Reshaping a nanobody interface against a DUF4864 protein

The target, a DUF4864 domain-containing protein from Rhodobacterales: MLSLTAVLSGSATLSAVMAMAQEDRGAAIRSVIDRQLEAFRAGDLPRAYGFVSRRIRGQLHSPQLFAQLMLTGFPMVWDPKRVTFLPLRQDGGATRQRVLIRDAGGQTHVLEYDMADAGGTWQIDGVRTLPAVGLGLHRAARAE

The starting nanobody: EVQLVESGGGLVQAGGSLRLSCVASGINISGRLMAWYRQPPGNERDWVATINGGSTTYADSVKGRFTVSRDNAKNTLYLQMNSLEPEDTATYYCWDRDRFIWGQGTLVTVSS

Structure prediction before any mutation:
């Protein structure tokens, strides 16, 4: 028979293992996003594309098309001056990572990445901009 | 209209050197992020080297052998290629990030 102390120790040990697994997952996700940002900064389009999920790559078929879409829609990823990761989110079955990016002009952007686990390797399965006002962040000066 | 025109490709023996040029028109290349890519026969286009302001970066396969530079007065980007190997055989392309424009390419063939 497990003692009361042994039962509590077992529960605490299980909680600690789950917390460490969650932190390891968070670190893996942050690493994927960091490495893609570094590839964009270097102009290394095939490497940046390689972090994208197989689903999206199957739709685009081209690192050049992917990079062009990212330049048009998300210019801040190409020369981030400061990158800050917010807490990892679980929205039902979706894993989402919000990232603050300060661009070369000093404006802060909020990006939300959809993350997919492909057999133990995290991949970027989508990205969108979010309004900074709704997150209580200081809004950059508007153009005109 | 923005155009990039590469030149300086050709046939060269292994161990030899070539300098590629990319002349830009319609933009001032000073300070811009520009890169050289190459496409080996039957393969995808691969990154070679980037210049951004005064900073340069290189793919591992070309470090120590290739040097990217620019001459702002001539509005020209260069790729100096030394100690060429048969694996360097490819069409070389100049690329400008902000305009997302490629040149037509210049073929480099390295014979063994």
């Amino acid at each position: 028979m497990l003692s009361l102390t042994a039962v509590l120790s077992g529960s605490a040990t299980l909680s600690a293992v789950m917390a460490m697994a969650q932190e390891d997952r968070g670190a893996a996700i942050r690493s994927v996003i960091d490495r893609q940002l570094e590839a964009f900064r270097a102009g290394d389009l095939p490497r940046a594309y390689g972090f994208v999920s197989r689903r999206i790559r199957g739709q685009l078929h081209s690192p050049q098309l992917f990079a062009q879409l990212m330049l048009t829609g998300f210019p801040m990823v190409w020369d981030p001056k400061r990158v800050t990761f917010l807490p990892l989110r679980q929205d039902g079955g979706a894993t989402r990572q919000r990232v603050l990016i300060r661009d070369a002009g000093g404006q802060t952007h909020v990006l939300e990445y959809d993350m997919a686990d492909a057999g133990g390797t995290w991949q970027i399965d989508g990205v969108r901009t979010l309004p900074a006002v709704g997150l209580g962040l200081h809004r950059a000066a508007r153009a005109e | 209209e923005v155009q990039l025109v590469e030149s300086g490709g050709g046939l060269v023996q292994a161990g030899g050197s070539l300098r590629l040029s990319c002349v830009a028109s319609g933009i001032n290349i000073s300070g811009r992020l520009m890169a050289w890519y190459r496409q080996p026969p039957g393969n995808e286009r691969d990154w070679v080297a980037t210049i951004n302001g005064g900073s340069t970066t290189y793919a591992d396969s070309v470090k120590g052998r290739f040097t990217v530079s620019r001459d702002n007065a001539k509005n020209t980007l260069y790729l100096q290629m030394n100690s060429l190997e048969p694996e360097d055989t490819a069409t070389y392309y100049c690329w400008d990030r902000d305009r997302f424009i490629w040149g037509q390419g210049t073929l480099v063939t390295v014979s063994s």

The site centred on a short target loop, G43 and D44, flanked by helical A42 and L45. Nanobody Y37 and T50 hydrogen-bonded to the backbone of this stretch, while W47 lay against target D44 and W95 against target L45. From the nanobody's CDR3 loop, F100 covered a helical face formed by target Q64, A67, Q68 and L71, and R97 rested on target W78 and hydrogen-bonded to its backbone. Framework W102 also met target Q64.

All structures and binding changes here were computed, not measured in the lab. Each variant was built on and compared with the template, the best design so far. Substitutions were always in the nanobody, and numbering is sequential along each chain, not by an antibody scheme.

1. W95→I was predicted to be harmless but no improvement, so the template stayed. The tryptophan had rested on target L45, whereas the isoleucine met target L69 in a different binding pose. The tie therefore did not show that a smaller side chain could do the same job.

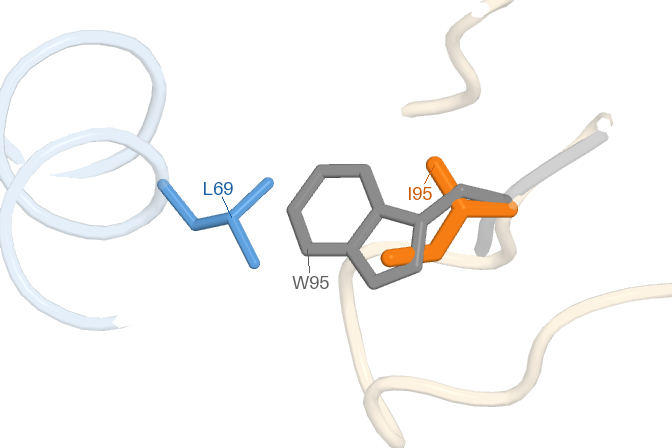
W95→I near target L69, with the old binder laid onto the new pose (old side chain gray, new orange, target blue). Dashes in these pictures mark polar contacts in a single prediction; some don't hold up in repeat predictions, and the text doesn't count them.

2. L33→S underperformed in silico. This CDR1 leucine had only grazed target R41, yet with serine the nanobody had no reliable placement. A small polar group may have offered too little surface at this edge of the site.

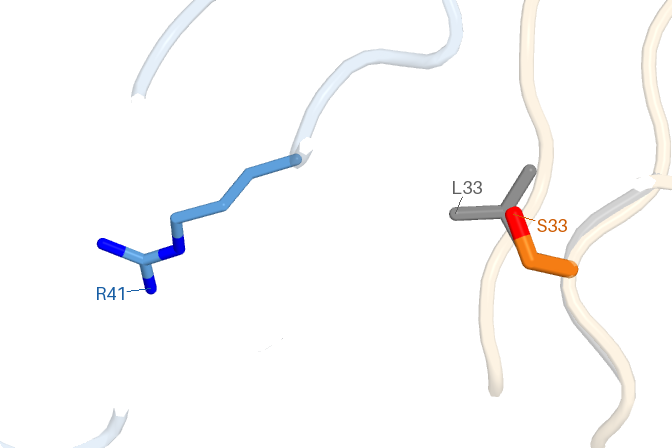
L33→S beside target R41, with the variant laid onto the earlier pose.

3. With L33→F + F100→D, the modelled interface improved, and this variant became the template. F33 settled against target G43, where the lack of a side chain can let a flat ring approach the backbone. Nanobody W47 gained packing and a backbone hydrogen bond with target A42. Meanwhile, D100 only skimmed target Q68 on the helix that phenylalanine had covered, and nanobody R97 lost its hydrogen bond to target W78. The contacts suggested a gain at the loop outweighing a loss at the helix, though this pair alone could not assign credit.

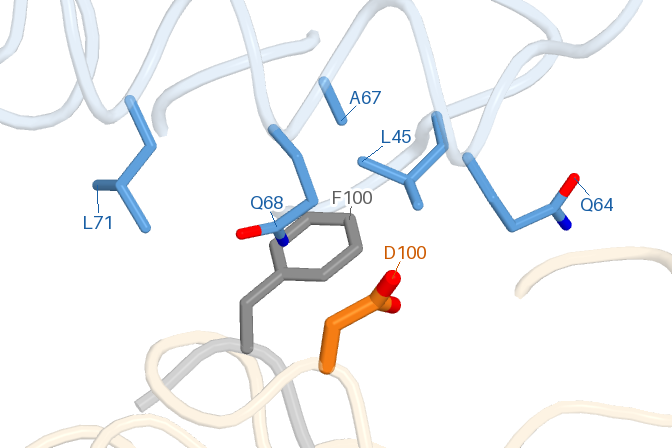
F100→D among target L45, Q64, A67, Q68 and L71.

4. W95→L + D100→T was predicted to be very harmful. W95 had leaned on target L45 and D100 had brushed target Q68, but the variant had no dependable pose. Losing the broad ring against a hydrophobic leucine was a plausible cause, although threonine's share was unknown.

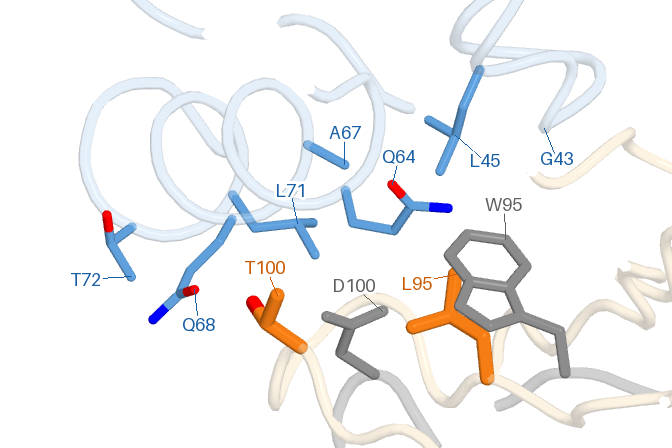
W95→L + D100→T with target G43, L45, Q68 and nearby residues.

5. F33→M + G54→D underperformed by a wide margin in silico. It removed the ring from target G43 and put a charge at a CDR2 position with no steady target contact. No clear binding mode remained, and either substitution could have been responsible.

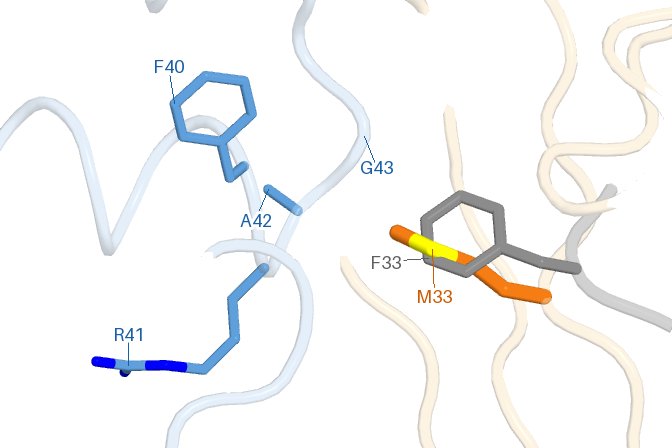
F33→M beside target F40, R41, A42 and G43.

6. F33→M alone was predicted to be harmful. Methionine lay against target A42 instead of G43, and nanobody R97 recovered its hydrogen bond to target W78. A flexible hydrophobic chain apparently replaced the ring only in part. The steeper fall in variant 5 suggested that G54→D had added a cost there.

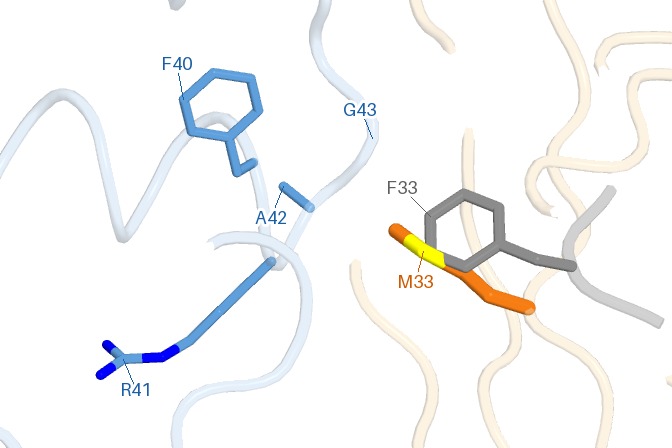
F33→M facing the target stretch from F40 to G43.

7. The modelled interface deteriorated sharply with F33→N + R97→E. F33 had contacted target G43, and R97 had stretched over target L71 and W78; afterwards, no pose was convincing. Arginine's long chain and flat tip can suit hydrophobic and aromatic neighbours, so both shorter replacements probably gave up useful packing.

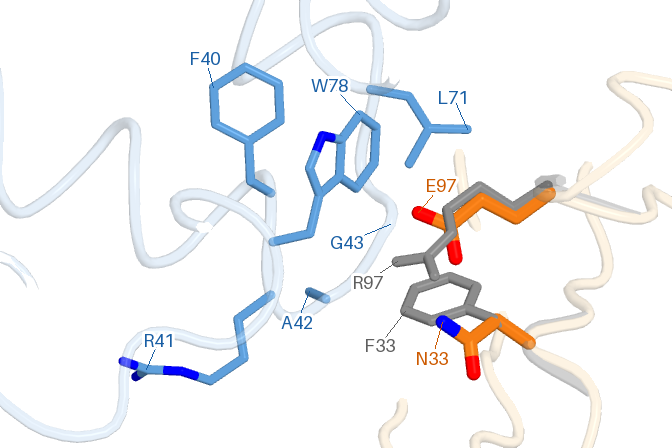
F33→N + R97→E, overlaid on the earlier pose, with target F40 to G43, L71 and W78.

8. F33→L + D98→E fell far behind the template in silico. Besides taking the ring off target G43, it lengthened an acidic side chain that had lightly touched target L71. The nanobody could not be placed reliably, and the two effects could not be separated.

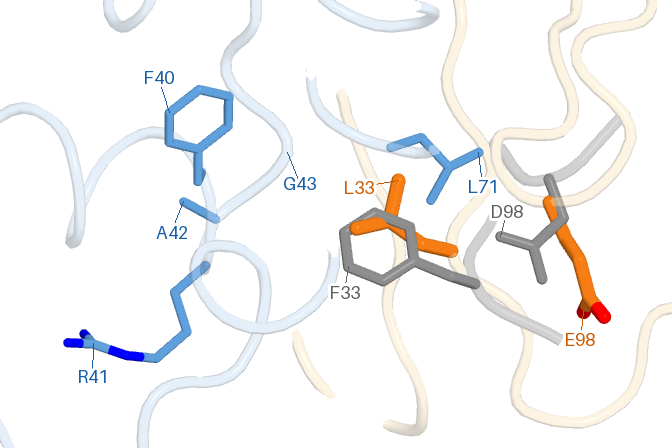
F33→L + D98→E with target F40 to G43 and L71.

9. For G54→S + T57→D, the prediction was strongly harmful. Position 54 still had no steady partner, and position 57 still just reached target A42. The contacts did not explain the loss, although a changed CDR2 shape or the added negative charge might have mattered.

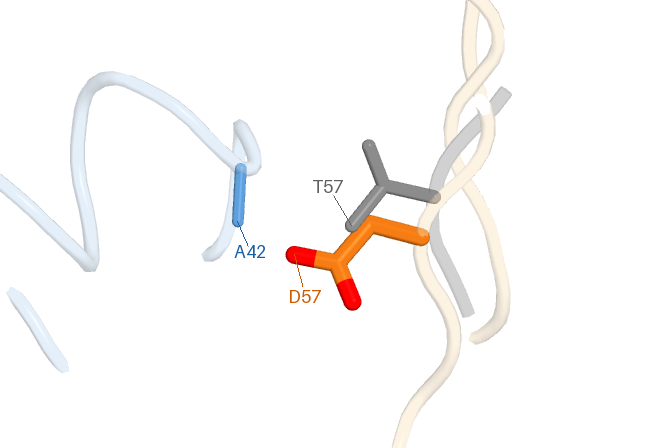
T57→D next to target A42.

10. F33→Y + T57→K greatly underperformed in silico. F33 had sat on target G43 and T57 at the fringe of target A42, but this variant had no settled pose. Keeping an aromatic ring was not enough here. Tyrosine's hydroxyl may have lacked room, or the long, charged lysine may have interfered.

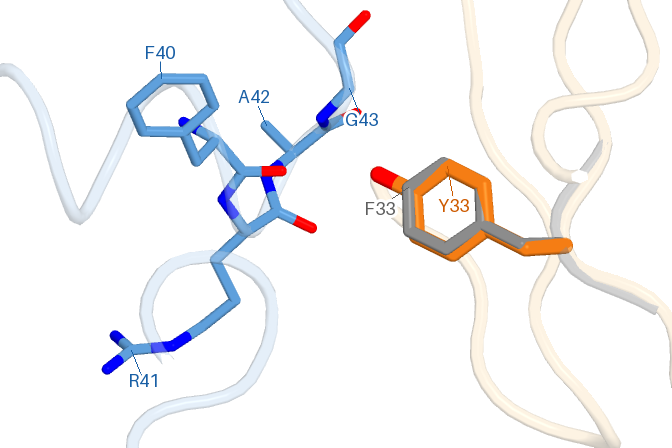
F33→Y near target F40 to G43, superimposed on the earlier pose.

11. After F33→I + D98→R, the modelled interface deteriorated severely. A branched side chain replaced the ring at target G43, and a larger one of opposite charge replaced the aspartate near target L71. Either could have fitted poorly, but there was no trustworthy pose from which to read new contacts.

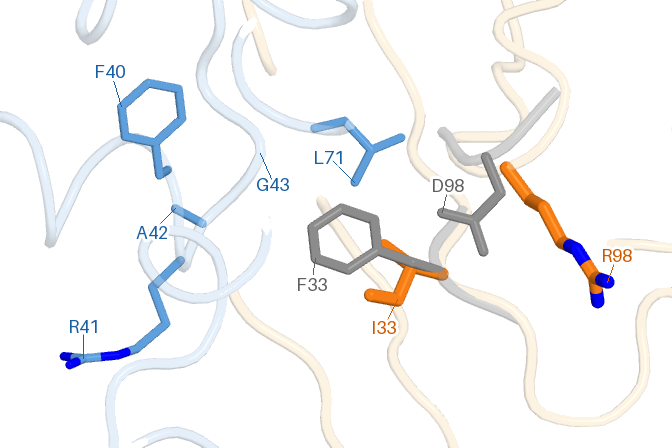
F33→I + D98→R on the earlier pose, with target F40 to G43 and L71.

12. F33→L by itself was predicted to be very harmful. The packing on target G43 gave way to an uncertain placement. Because this restored the original leucine while keeping D100, it pointed to phenylalanine as the source of the gain in variant 3. It also meant that variant 8 said little about D98→E.

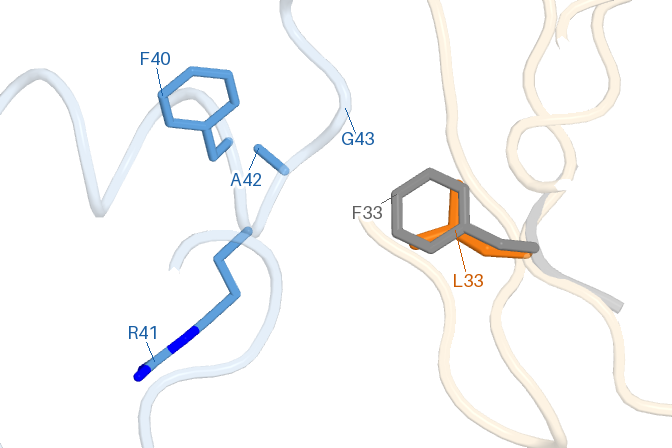
F33→L alongside target F40, R41, A42 and G43.

13. R97→Q + D98→N underperformed heavily in silico. These neutral amides replaced the arginine on target L71 and W78 and the aspartate at the edge of L71, leaving no well-defined complex. Arginine's reach may have been missed, or the two charges may have helped to shape CDR3.

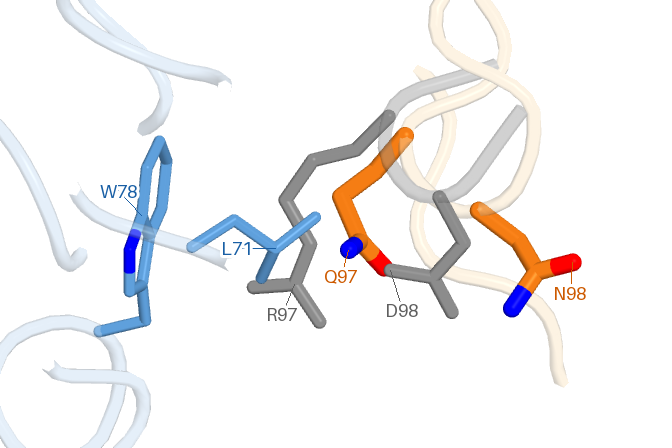
R97→Q + D98→N near target L71 and W78, laid onto the earlier pose.

14. F33→D made the modelled interface much worse. Where the ring had covered target G43, aspartate yielded no credible pose. A carboxylate is costly to pull out of water and offers little nonpolar surface, which probably made it a poor match for this loop.

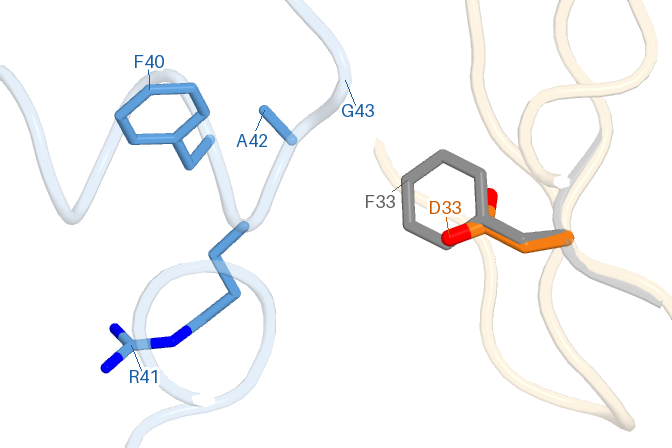
F33→D beside target F40 to G43, overlaid on the earlier pose.

15. D100→F outperformed the template by a wide margin in silico and replaced it. Aspartate had scarcely reached target Q68, whereas the restored phenylalanine nestled among target L45, Q64, A67 and Q68. Leucine, alanine and the methylene groups of glutamine can form a largely nonpolar bed, which likely explained the preference. F100→D had thus been a predicted liability in variant 3, masked by its partner substitution.

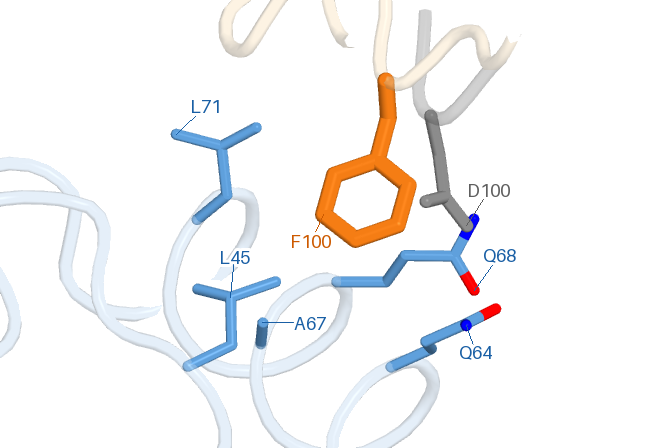
D100→F among target L45, Q64, A67, Q68 and L71.

16. G54→D was predicted to be roughly neutral and was not carried forward. Neither residue made steady contact with the target, although nanobody F33 lost the packing it had on target A42 in this template. The apparent cost in variant 5 may have depended on that design lacking both phenylalanines.

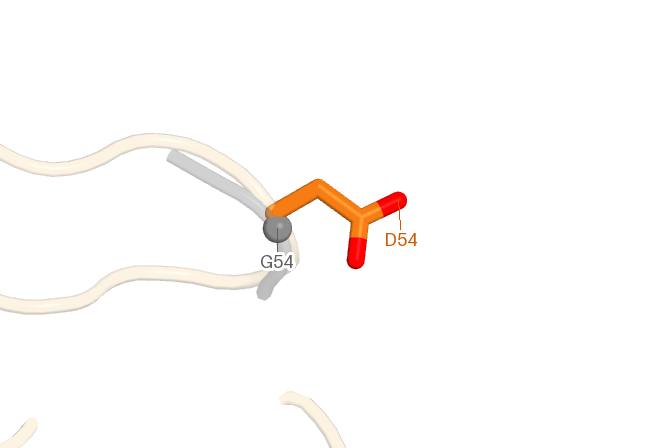
G54→D, with no target residue close enough to be drawn.

17. With R97→K + F100→K, the modelled interface deteriorated greatly. R97 had lain on target W78 and F100 among target L45, Q64, A67 and Q68, but the two lysines gave no reliable pose. One kept the charge without arginine's flat tip, and the other brought charge to a largely nonpolar patch. The latter echoed the trouble with D100, though neither lysine was tested alone.

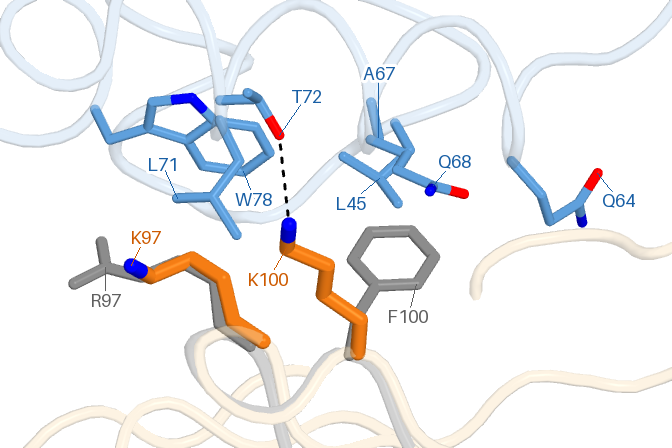
R97→K + F100→K with target L45, Q64, Q68, W78 and nearby residues.

The best design was variant 15, which differed from the start only by L33→F and far outperformed it in silico: EVQLVESGGGLVQAGGSLRLSCVASGINISGRFMAWYRQPPGNERDWVATINGGSTTYADSVKGRFTVSRDNAKNTLYLQMNSLEPEDTATYYCWDRDRFIWGQGTLVTVSS

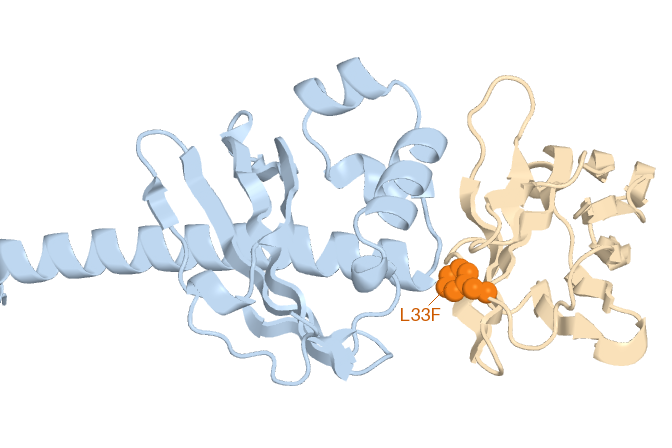
The whole final complex, with the target pale blue, the nanobody pale orange and the L33→F side chain as orange spheres.

Against this target, the predictions favored a phenylalanine on each of two patches: F33 over target R41, A42 and G43, and F100 between target L45 and the helix bearing Q64, A67 and Q68. Single substitutions supported both choices. At position 33, hydrophobicity alone did not seem sufficient, since methionine and leucine both fell short.

Around those rings, the favored design used Y37, W47 and T50 to hydrogen-bond to the target backbone at A42, G43 and L45. It placed large side chains on the remaining surface, with W95 on target L45, R97 on target W78 and W102 on target Q64. The evidence for these was less direct: Y37, W47, T50 and W102 were never varied, R97 changed only in pairs, and isoleucine at 95 tied in another pose. The hydrogen bond from R97 appeared dispensable, as the best design lacked it.

The predictions argued against small, polar or charged residues at position 33, against charge at 100 and, more tentatively, against replacing R97 or putting a charge at 57. They favored flat nonpolar side chains on the target's loop and helix, supported by hydrogen bonds to its exposed backbone.